The binder covers a surface of β-strands and adjoining loops, where hydrophobic side chains lie among charged ones, on a MaoC-like domain-containing protein from an unclassified Siphonobacter. The starting design is a helical minibinder of 68 residues that meets this surface with its first and third helices.

Target: MESTAIAIAAVLKKYRLPALWNYALATLEISTKEGGTMGLQWRNFPNQMKAAVITESLTHDQLKVVLLPIIPKEQDPIPHAGTYSFSEEQVLNYLEETGDDNPIHTGNLAIVPGLLLLSFLEKKILQKPLQSVSVRFYEALLVNENFDVEQRTTSEWRVTKGSKQILLTLKFS

Starting design: SDAYRERARQILEFAEALRDELGEPYPELDEVIDELEDILENGGDQEEFVDLMDRAYDVLNKIIFEQN

Structure prediction before any mutation:
Amino acid sequence: MESTAIAIAAVLKKYRLPALWNYALATLEISTKEGGTMGLQWRNFPNQMKAAVITESLTHDQLKVVLLPIIPKEQDPIPHAGTYSFSEEQVLNYLEETGDDNPIHTGNLAIVPGLLLLSFLEKKILQKPLQSVSVRFYEALLVNENFDVEQRTTSEWRVTKGSKQILLTLKFS
Amino acid sequence: SDAYRERARQILEFAEALRDELGEPYPELDEVIDELEDILENGGDQEEFVDLMDRAYDVLNKIIFEQN
């Protein structure tokens, strides 16, 4: 079974969303479409925020994404404890697989792609493809930075680092 | 640590731009703008920042994707 997050990354590359270098996911929602048009609907807003609605033509599932400019991160002086991390090799393999060329994912203080993190949640934690889900991103995860995953309720999960620093939330609807 | 504040500021700037684009009152948007201004001025803990940003995202996504 192919990861939904990886499929989303391929869709974003396929539509060649312009000037997305140095942008990162802020929100991502997957739902069954109730009407609307097939294909990409792209909107730009005055403050450099970008939004897209992508409808998969075969399934009518609707993908809604909002992107915001990245916030540069600095390495924390004391490493946080945590169960999981992504190595540089894991990130590079993801970039090769998806064709993601955003420069924020390589080099010093490289940021883990949000969709790689979601693919990890699908495969390792949830063990099911993402569907009917709303994801909110609050802080980036660096390559080699430790993190944990917490289930808050039956339908809500969080990715955290250190003691309660929330990086993203994932809610099933 | 400063990432929450910077993200909240980005969201506030977007909310303000969206309010100007709408050109008419949208009470839920006005409310989250006021709250974002308040937390950025007076501070808050991590949970307060995340809860507010989550609600702001709800309002913004509603306007972006459910208008028209």
């Amino acid at each position: 079974m192919e990861s939904t997050a990886i499929a989303i990354a391929a869709v974003l590359k396929k539509y060649r969303l312009p000037a997305l270098w140095n942008y990162a996911l802020a929100t991502l929602e997957i739902s069954t479409k109730e009407g609307g048009t097939m294909g990409l609907q792209w909107r730009n807003f005055p403050n450099q925020m970008k939004a897209a609605v992508i409808t998969e033509s075969l399934t009518h599932d609707q993908l809604k994404v909002v992107l915001l400019p990245i916030i540069p991160k600095e390495q924390d002086p004391i490493p946080h404890a945590g169960t999981y991390s992504f190595s540089e090799e894991q990130v590079l393999n993801y970039l090769e697989e998806t064709g993601d060329d955003n420069p924020i994912h390589t080099g010093n203080l490289a940021i883990v792609p949000g969709l790689l993190l979601l693919s990890f949640l699908e495969k390792k934690i949830l063990q099911k493809p993402l569907q009917s889900v709303s994801v909110r991103f609050y802080e980036a995860l660096l390559v080699n930075e430790n993190f944990d995953v917490e289930q808050r309720t039956t339908s809500e999960w969080r990715v955290t680092k250190g003691s309660k620093q929330i990086l993203l939330t994932l809610k099933f609807s | 640590s400063d990432a929450y504040r910077e993200r909240a500021r980005q969201i506030l700037e977007f909310a303000e731009a969206l309010r100007d684009e709408l050109g008419e009152p949208y009470p839920e948007l006005d409310e989250v703008i006021d709250e974002l201004e308040d937390i950025l001025e007076n501070g808050g803990d991590q949970e307060e920042f995340v809860d507010l940003m989550d609600r702001a995202y709800d309002v913004l996504n509603k306007i972006i994707f459910e208008q028209n």

All structures and outcomes here come from computation, and no affinity has been measured. Each design is made from, and compared with, the best one so far, called the working design. Mutations always refer to the binder.

Design 1, Glu13Tyr/Leu18Met, has no clear predicted effect. On helix 1, Tyr13 rests against target Asn47, which the glutamate only grazed, and Met18 takes over the leucine's contact with target Phe45. Binder Phe14 meanwhile trades target Phe45 for Pro69. The starting sequence remains the working design.

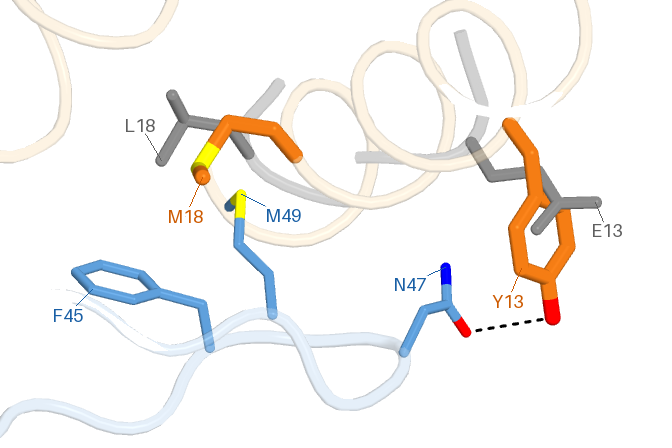
Glu13Tyr/Leu18Met near target Phe45, Asn47 and Met49, with old side chains gray, new ones orange and target residues blue. The close-ups each come from a single predicted structure, whose polar contacts are dashed; a bond that most other predictions lack is treated as absent in the text.

Design 2, Asp2Thr/Phe14Met/Tyr57Trp/Asn61Leu, is a better predicted binder. On helix 3, Trp57 gives up the tyrosine's hydrogen bond to the target Phe137 backbone but reaches Val66 and Leu68, keeping Thr27, Arg136 and Tyr138. Leu61 replaces a hydrogen bond to target Thr27 with packing against Thr27 and Glu29. Met14 retains target Phe45 and Met49, and position 2 makes no lasting contact. Broader hydrophobic coverage may explain the gain, though no single mutation can be credited. All four are carried forward.

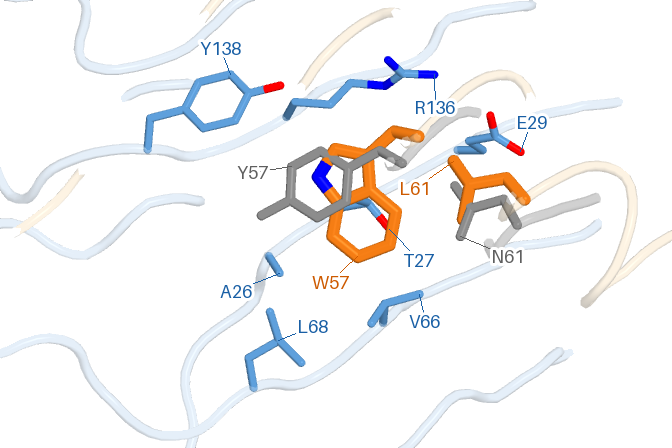
Tyr57Trp/Asn61Leu with target Thr27, Glu29, Val66, Leu68, Arg136 and Tyr138.

Design 3, Glu6Val/Gln46Asn, is predicted to improve binding. Val6 lies against target Ile71 as the glutamate did, plausibly a better match for that nonpolar side chain. The shorter Asn46 hydrogen-bonds to the backbone of target Lys164 instead of Gln165. Their separate contributions are unknown, and both enter the working design.

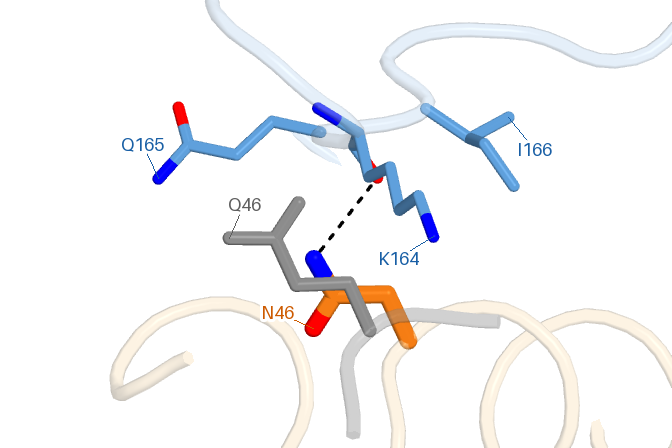
Gln46Asn beside target Lys164, Gln165 and Ile166.

For design 4, Tyr4Gly/Arg7Lys/Asp51Asn/Leu61Gln, the predicted effect is negative. Gly4 loses the tyrosine's packing on target Tyr138 and Glu139 and its hydrogen bond to the Ile166 backbone. Lys7 leaves target Leu68 and Ile71 for Tyr138, Asn51 reduces a salt bridge with target Arg158 to a hydrogen bond, and Gln61 swaps packing for hydrogen bonds. Lost nonpolar contact is a likely cause, and the mutations are dropped.

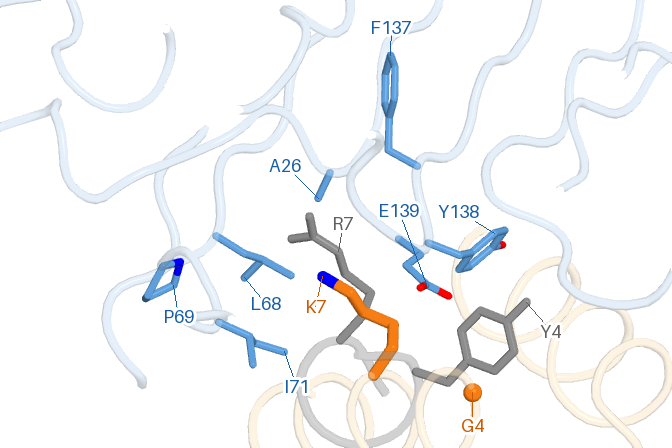
Tyr4Gly/Arg7Lys near target Leu68, Ile71, Tyr138 and Glu139.

Design 5, Phe65Tyr/Glu66Arg, is predicted to be harmless but brings no gain, and is set aside. Tyr65 keeps the ring against target Val53 and Lys64 and adds hydrogen bonds to the backbone of Ile54 and Val65. Arg66 loses the salt bridge to target Lys33. The changes may cancel, or both may matter little.

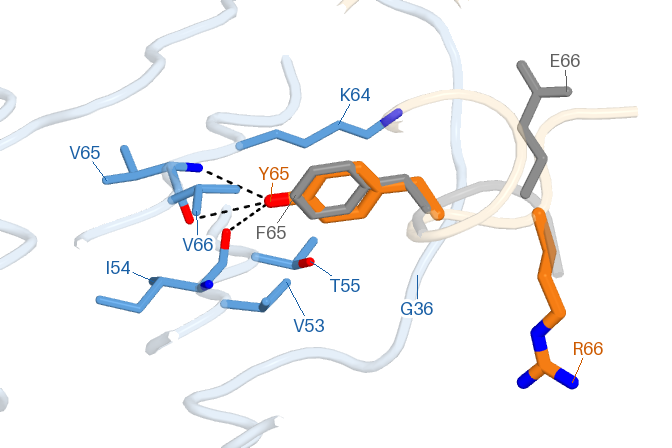
Phe65Tyr/Glu66Arg with target Gly36, Val53, Ile54, Lys64 and Val65.

Design 6, Glu13Thr/Glu66Phe, leaves predicted binding about the same. Thr13 exchanges a hydrogen bond to target Asn47 for packing on Pro46 and Met49, while Phe66 has no steady partner. The salt bridge to target Lys33 again seems dispensable. The working design stands.

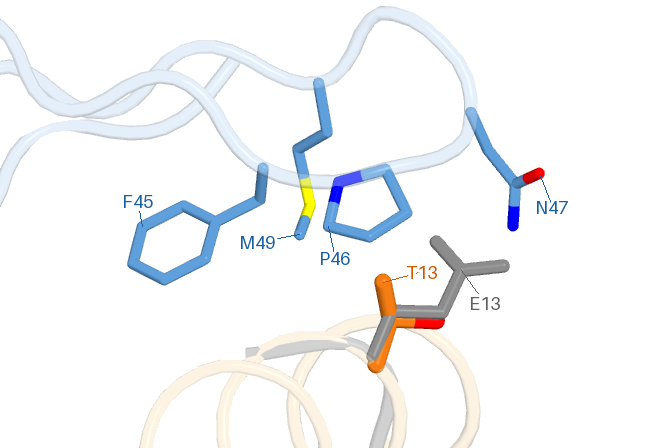
Glu13Thr near target Phe45, Pro46, Asn47 and Met49.

Design 7, Tyr4Leu/Arg7Tyr/Glu13Thr/Ile64Val, is a much poorer predicted binder and is discarded. Leu4 only brushes target Tyr138 and cannot supply the hydrogen bond to Ile166. Tyr7 leaves target Ile71 while gaining Pro72, Tyr138 and the Phe137 backbone, and Val64 shifts from target Val53 to Arg43 and Phe45. Since Thr13 was tolerated in design 6, suspicion falls on the other three, especially the repeated loss of Tyr4.

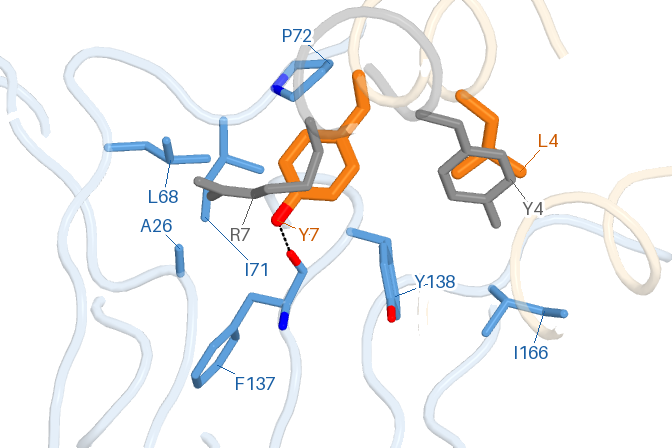
Tyr4Leu/Arg7Tyr with target Leu68, Ile71, Pro72, Tyr138 and Ile166.

Design 8, Met14Leu/Glu21Lys, is predicted to be neutral and is not kept. Leu14 holds target Phe45 but loses Met49 and Leu68, and Lys21 puts a positive charge beside target Arg43 where there was a salt bridge. The contacts do not explain why this costs so little.

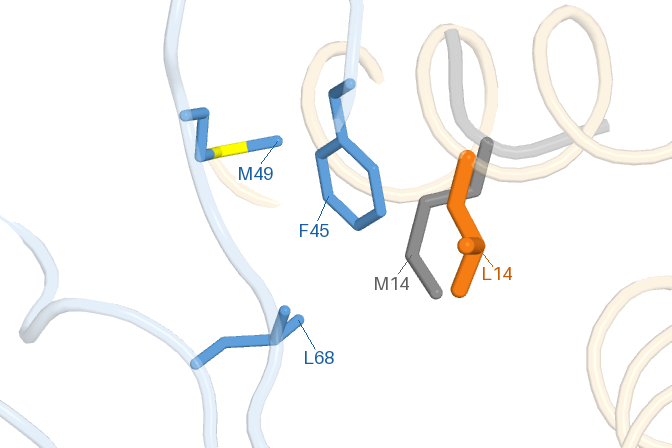
Met14Leu against target Phe45, Met49 and Leu68.

Design 9, Met14Ile/Asn46Ser, yields neither a predicted gain nor a loss. Ile14 touches target Phe45, Met49 and Leu68 just as methionine does, and Ser46 preserves the hydrogen bond to the target Lys164 backbone. Each appears to fill the same role as its predecessor, and the working design is unchanged.

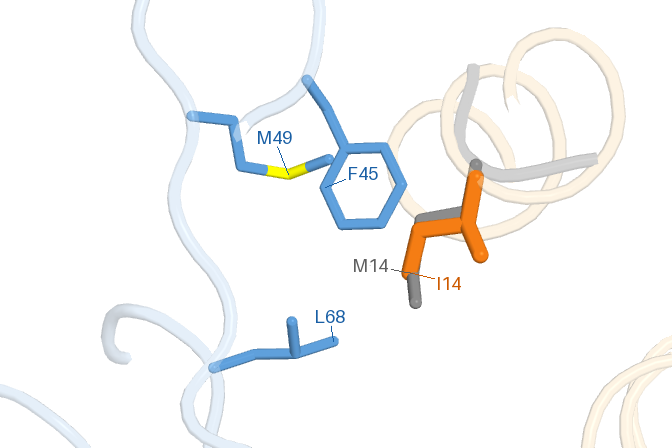
Met14Ile against target Phe45, Met49 and Leu68.

Design 10, Met14Arg/Trp57His, gives a large predicted loss. Arg14 leaves target Phe45 and hydrogen-bonds to the backbone of Asn47 and Gln48, bringing charge next to Met49 and Leu68. The smaller His57 hydrogen-bonds to target Thr27 and keeps Arg136, but loses Leu68 and Tyr138. The new polar contacts apparently cannot replace the hydrophobic packing, and the pair is rejected.

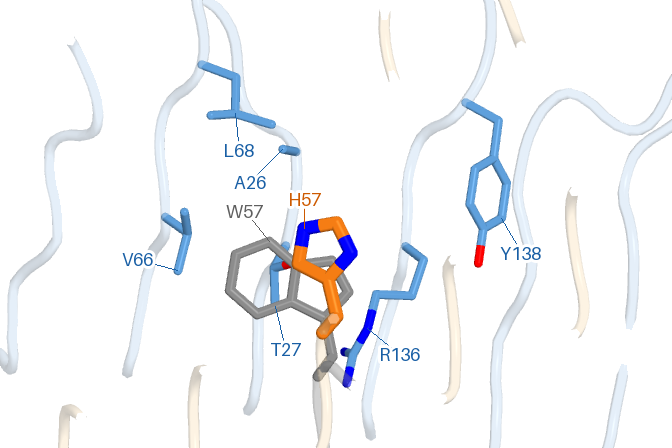
Trp57His with target Thr27, Leu68, Arg136 and Tyr138.

Design 11, Val6Glu/Met14Phe/Trp57Tyr/Leu61Asn, is predicted to impair binding and is not retained. All four positions revert to their starting residues. Glu6 still meets target Ile71, but neither Phe14 nor Tyr57 reaches target Leu68, and Asn61 makes only glancing contacts. Tyr57 regains its hydrogen bond to the target Phe137 backbone, yet the result supports the more hydrophobic set as a group.

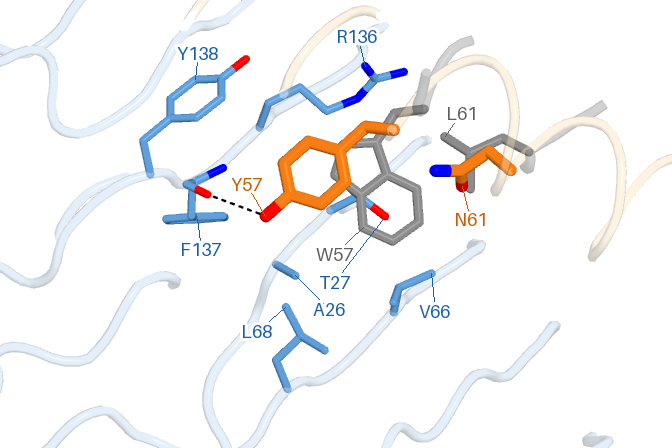
Trp57Tyr/Leu61Asn near target Thr27, Leu68, Arg136, Phe137 and Tyr138.

With design 12, Thr2His/Glu21Gln, the predicted effect is negligible. His2 merely skims target Pro72, and Gln21 gives up the salt bridge to target Arg43. As in design 8, that charge pair seems to contribute little. Neither mutation is adopted.

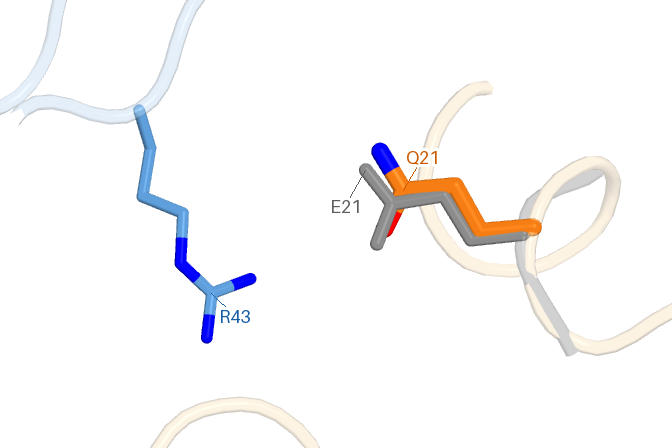
Glu21Gln beside target Arg43.

Design 13, Ser1Glu/Trp57Thr, is predicted to be harmful. At the N-terminus, Glu1 loses the serine's hydrogen bond to target Glu139. Thr57 touches only target Arg136, abandoning Thr27, Leu68 and Tyr138. It is probably too small to span this site, although the two effects are not separated. The working design keeps Ser1 and Trp57.

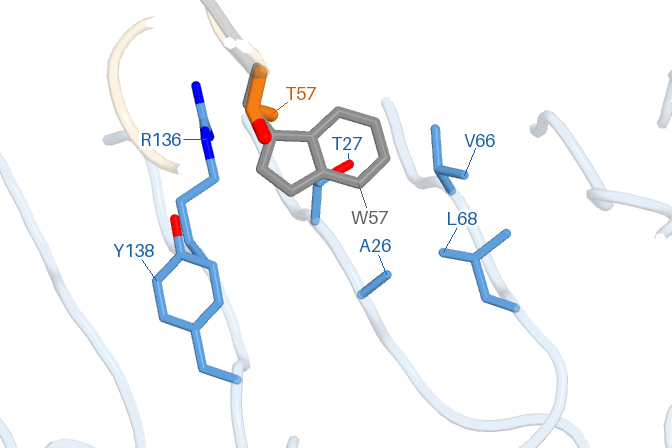
Trp57Thr with target Thr27, Leu68, Arg136 and Tyr138.

Design 14, Val6Pro/Glu47Asp/Asp54Phe/Glu66Asp, is a poorer predicted binder and goes no further. Phe54 lies against target Ser134, Arg136, Thr169 and Lys171, but cannot reproduce the aspartate's hydrogen bonds to Tyr138 and Thr169 or its salt bridge to Lys171. Pro6 loses target Ile71 and may disturb helix 1. Asp47 keeps its salt bridge to target Arg158 but not Arg152, and Asp66 loses target Lys33. Several of these losses could contribute.

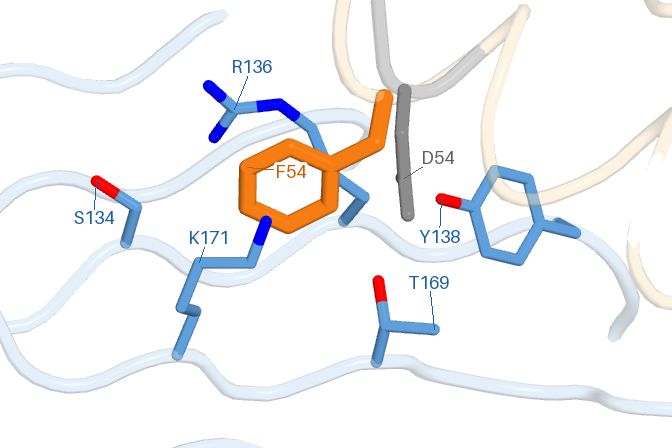
Asp54Phe among target Ser134, Arg136, Tyr138, Thr169 and Lys171.

Design 15, Val50Pro/Glu66Asp, brings a predicted loss and is dropped. Pro50 touches target Tyr138 and Ile166 as valine did, and Asp66 pairs with target Lys64 instead of Lys33. Position 66 has tolerated larger changes, so the likelier cause is proline, which lacks the amide hydrogen needed within a helix. Nearby, binder Asn46 loses its hydrogen bond to target Lys164.

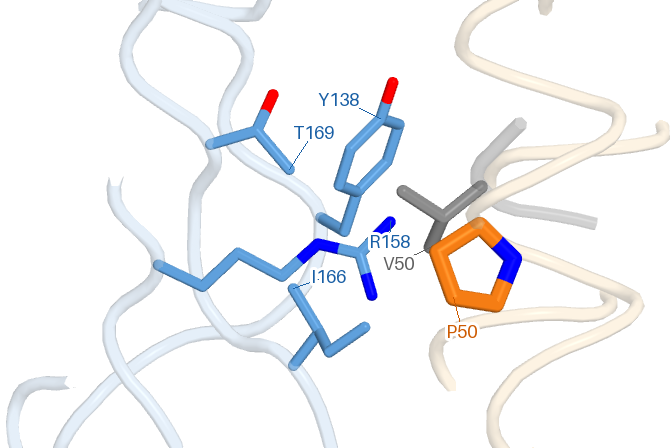
Val50Pro near target Tyr138, Arg158, Ile166 and Thr169.

Design 16, Ala3Val/Asp51Phe, makes little difference to predicted binding and is not carried forward. Val3 rests on target Glu139 like the alanine, while Phe51 loses the salt bridge to target Arg158 and finds no replacement. Binder Glu47 also pairs with that arginine, which may make Asp51 redundant.

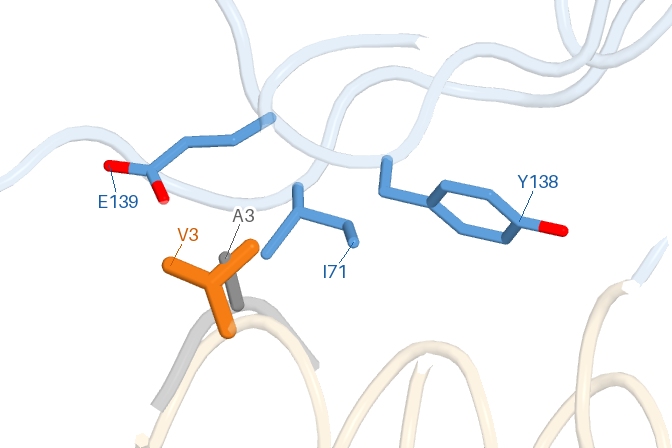
Ala3Val near target Ile71, Tyr138 and Glu139.

For design 17, Arg7Ala/Phe65Ala, the predicted effect is negative. Ala7 loses target Leu68 and hardly reaches Ile71. Ala65 keeps the main-chain hydrogen bond to target Gly36 but loses the ring's packing on Val53, Lys64 and Val66. Either truncation, or both, could be responsible, and neither is kept.

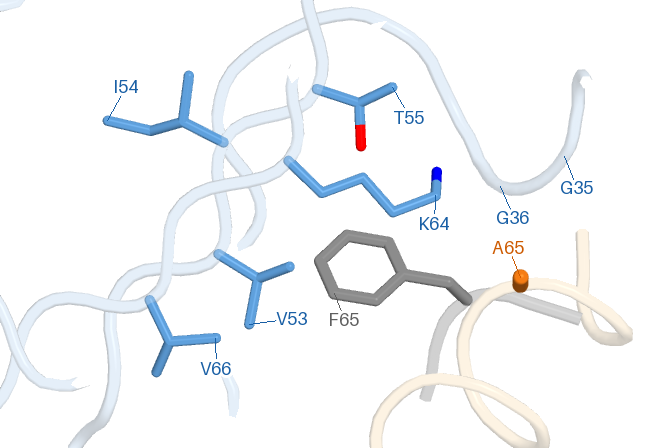
Phe65Ala with target Gly36, Val53, Lys64 and Val66.

Design 3 is the best overall. It carries Asp2Thr/Glu6Val/Phe14Met/Gln46Asn/Tyr57Trp/Asn61Leu and is a better predicted binder than the start, with a confidently modelled interface.

Final sequence: STAYRVRARQILEMAEALRDELGEPYPELDEVIDELEDILENGGDNEEFVDLMDRAWDVLLKIIFEQN

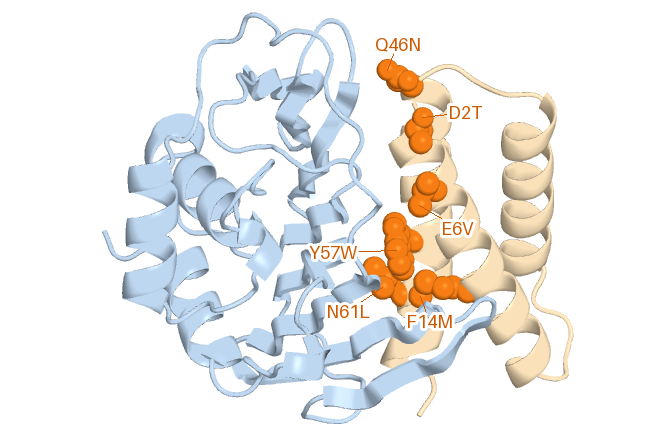
The final complex, with the target pale blue, the binder pale orange and side chains that differ from the start as orange spheres.

The predictions favor broad hydrophobic coverage of this target, with the caveat that mutations were always tested in groups. On helix 3, this means tryptophan at position 57 across target Thr27, Leu68, Arg136 and Tyr138, leucine at 61, and phenylalanine or tyrosine at 65 against target Val53 and Lys64. On helix 1, it means valine at 6 against target Ile71 and an aliphatic residue at 14, whether methionine, isoleucine or leucine, against target Phe45.

The favored designs also keep Tyr4 for its ring and its hydrogen bond to target Ile166, Arg7 for its long reach over target Leu68 and Ile71, Asp54 for its polar network, and a short polar residue at 46. Positions 2, 3, 13, 21, 51 and 66 appear permissive. The predictions argue against proline in the contacting helices, arginine at 14, a bulky nonpolar residue at 54, and smaller side chains at 4, 7, 57 and 65.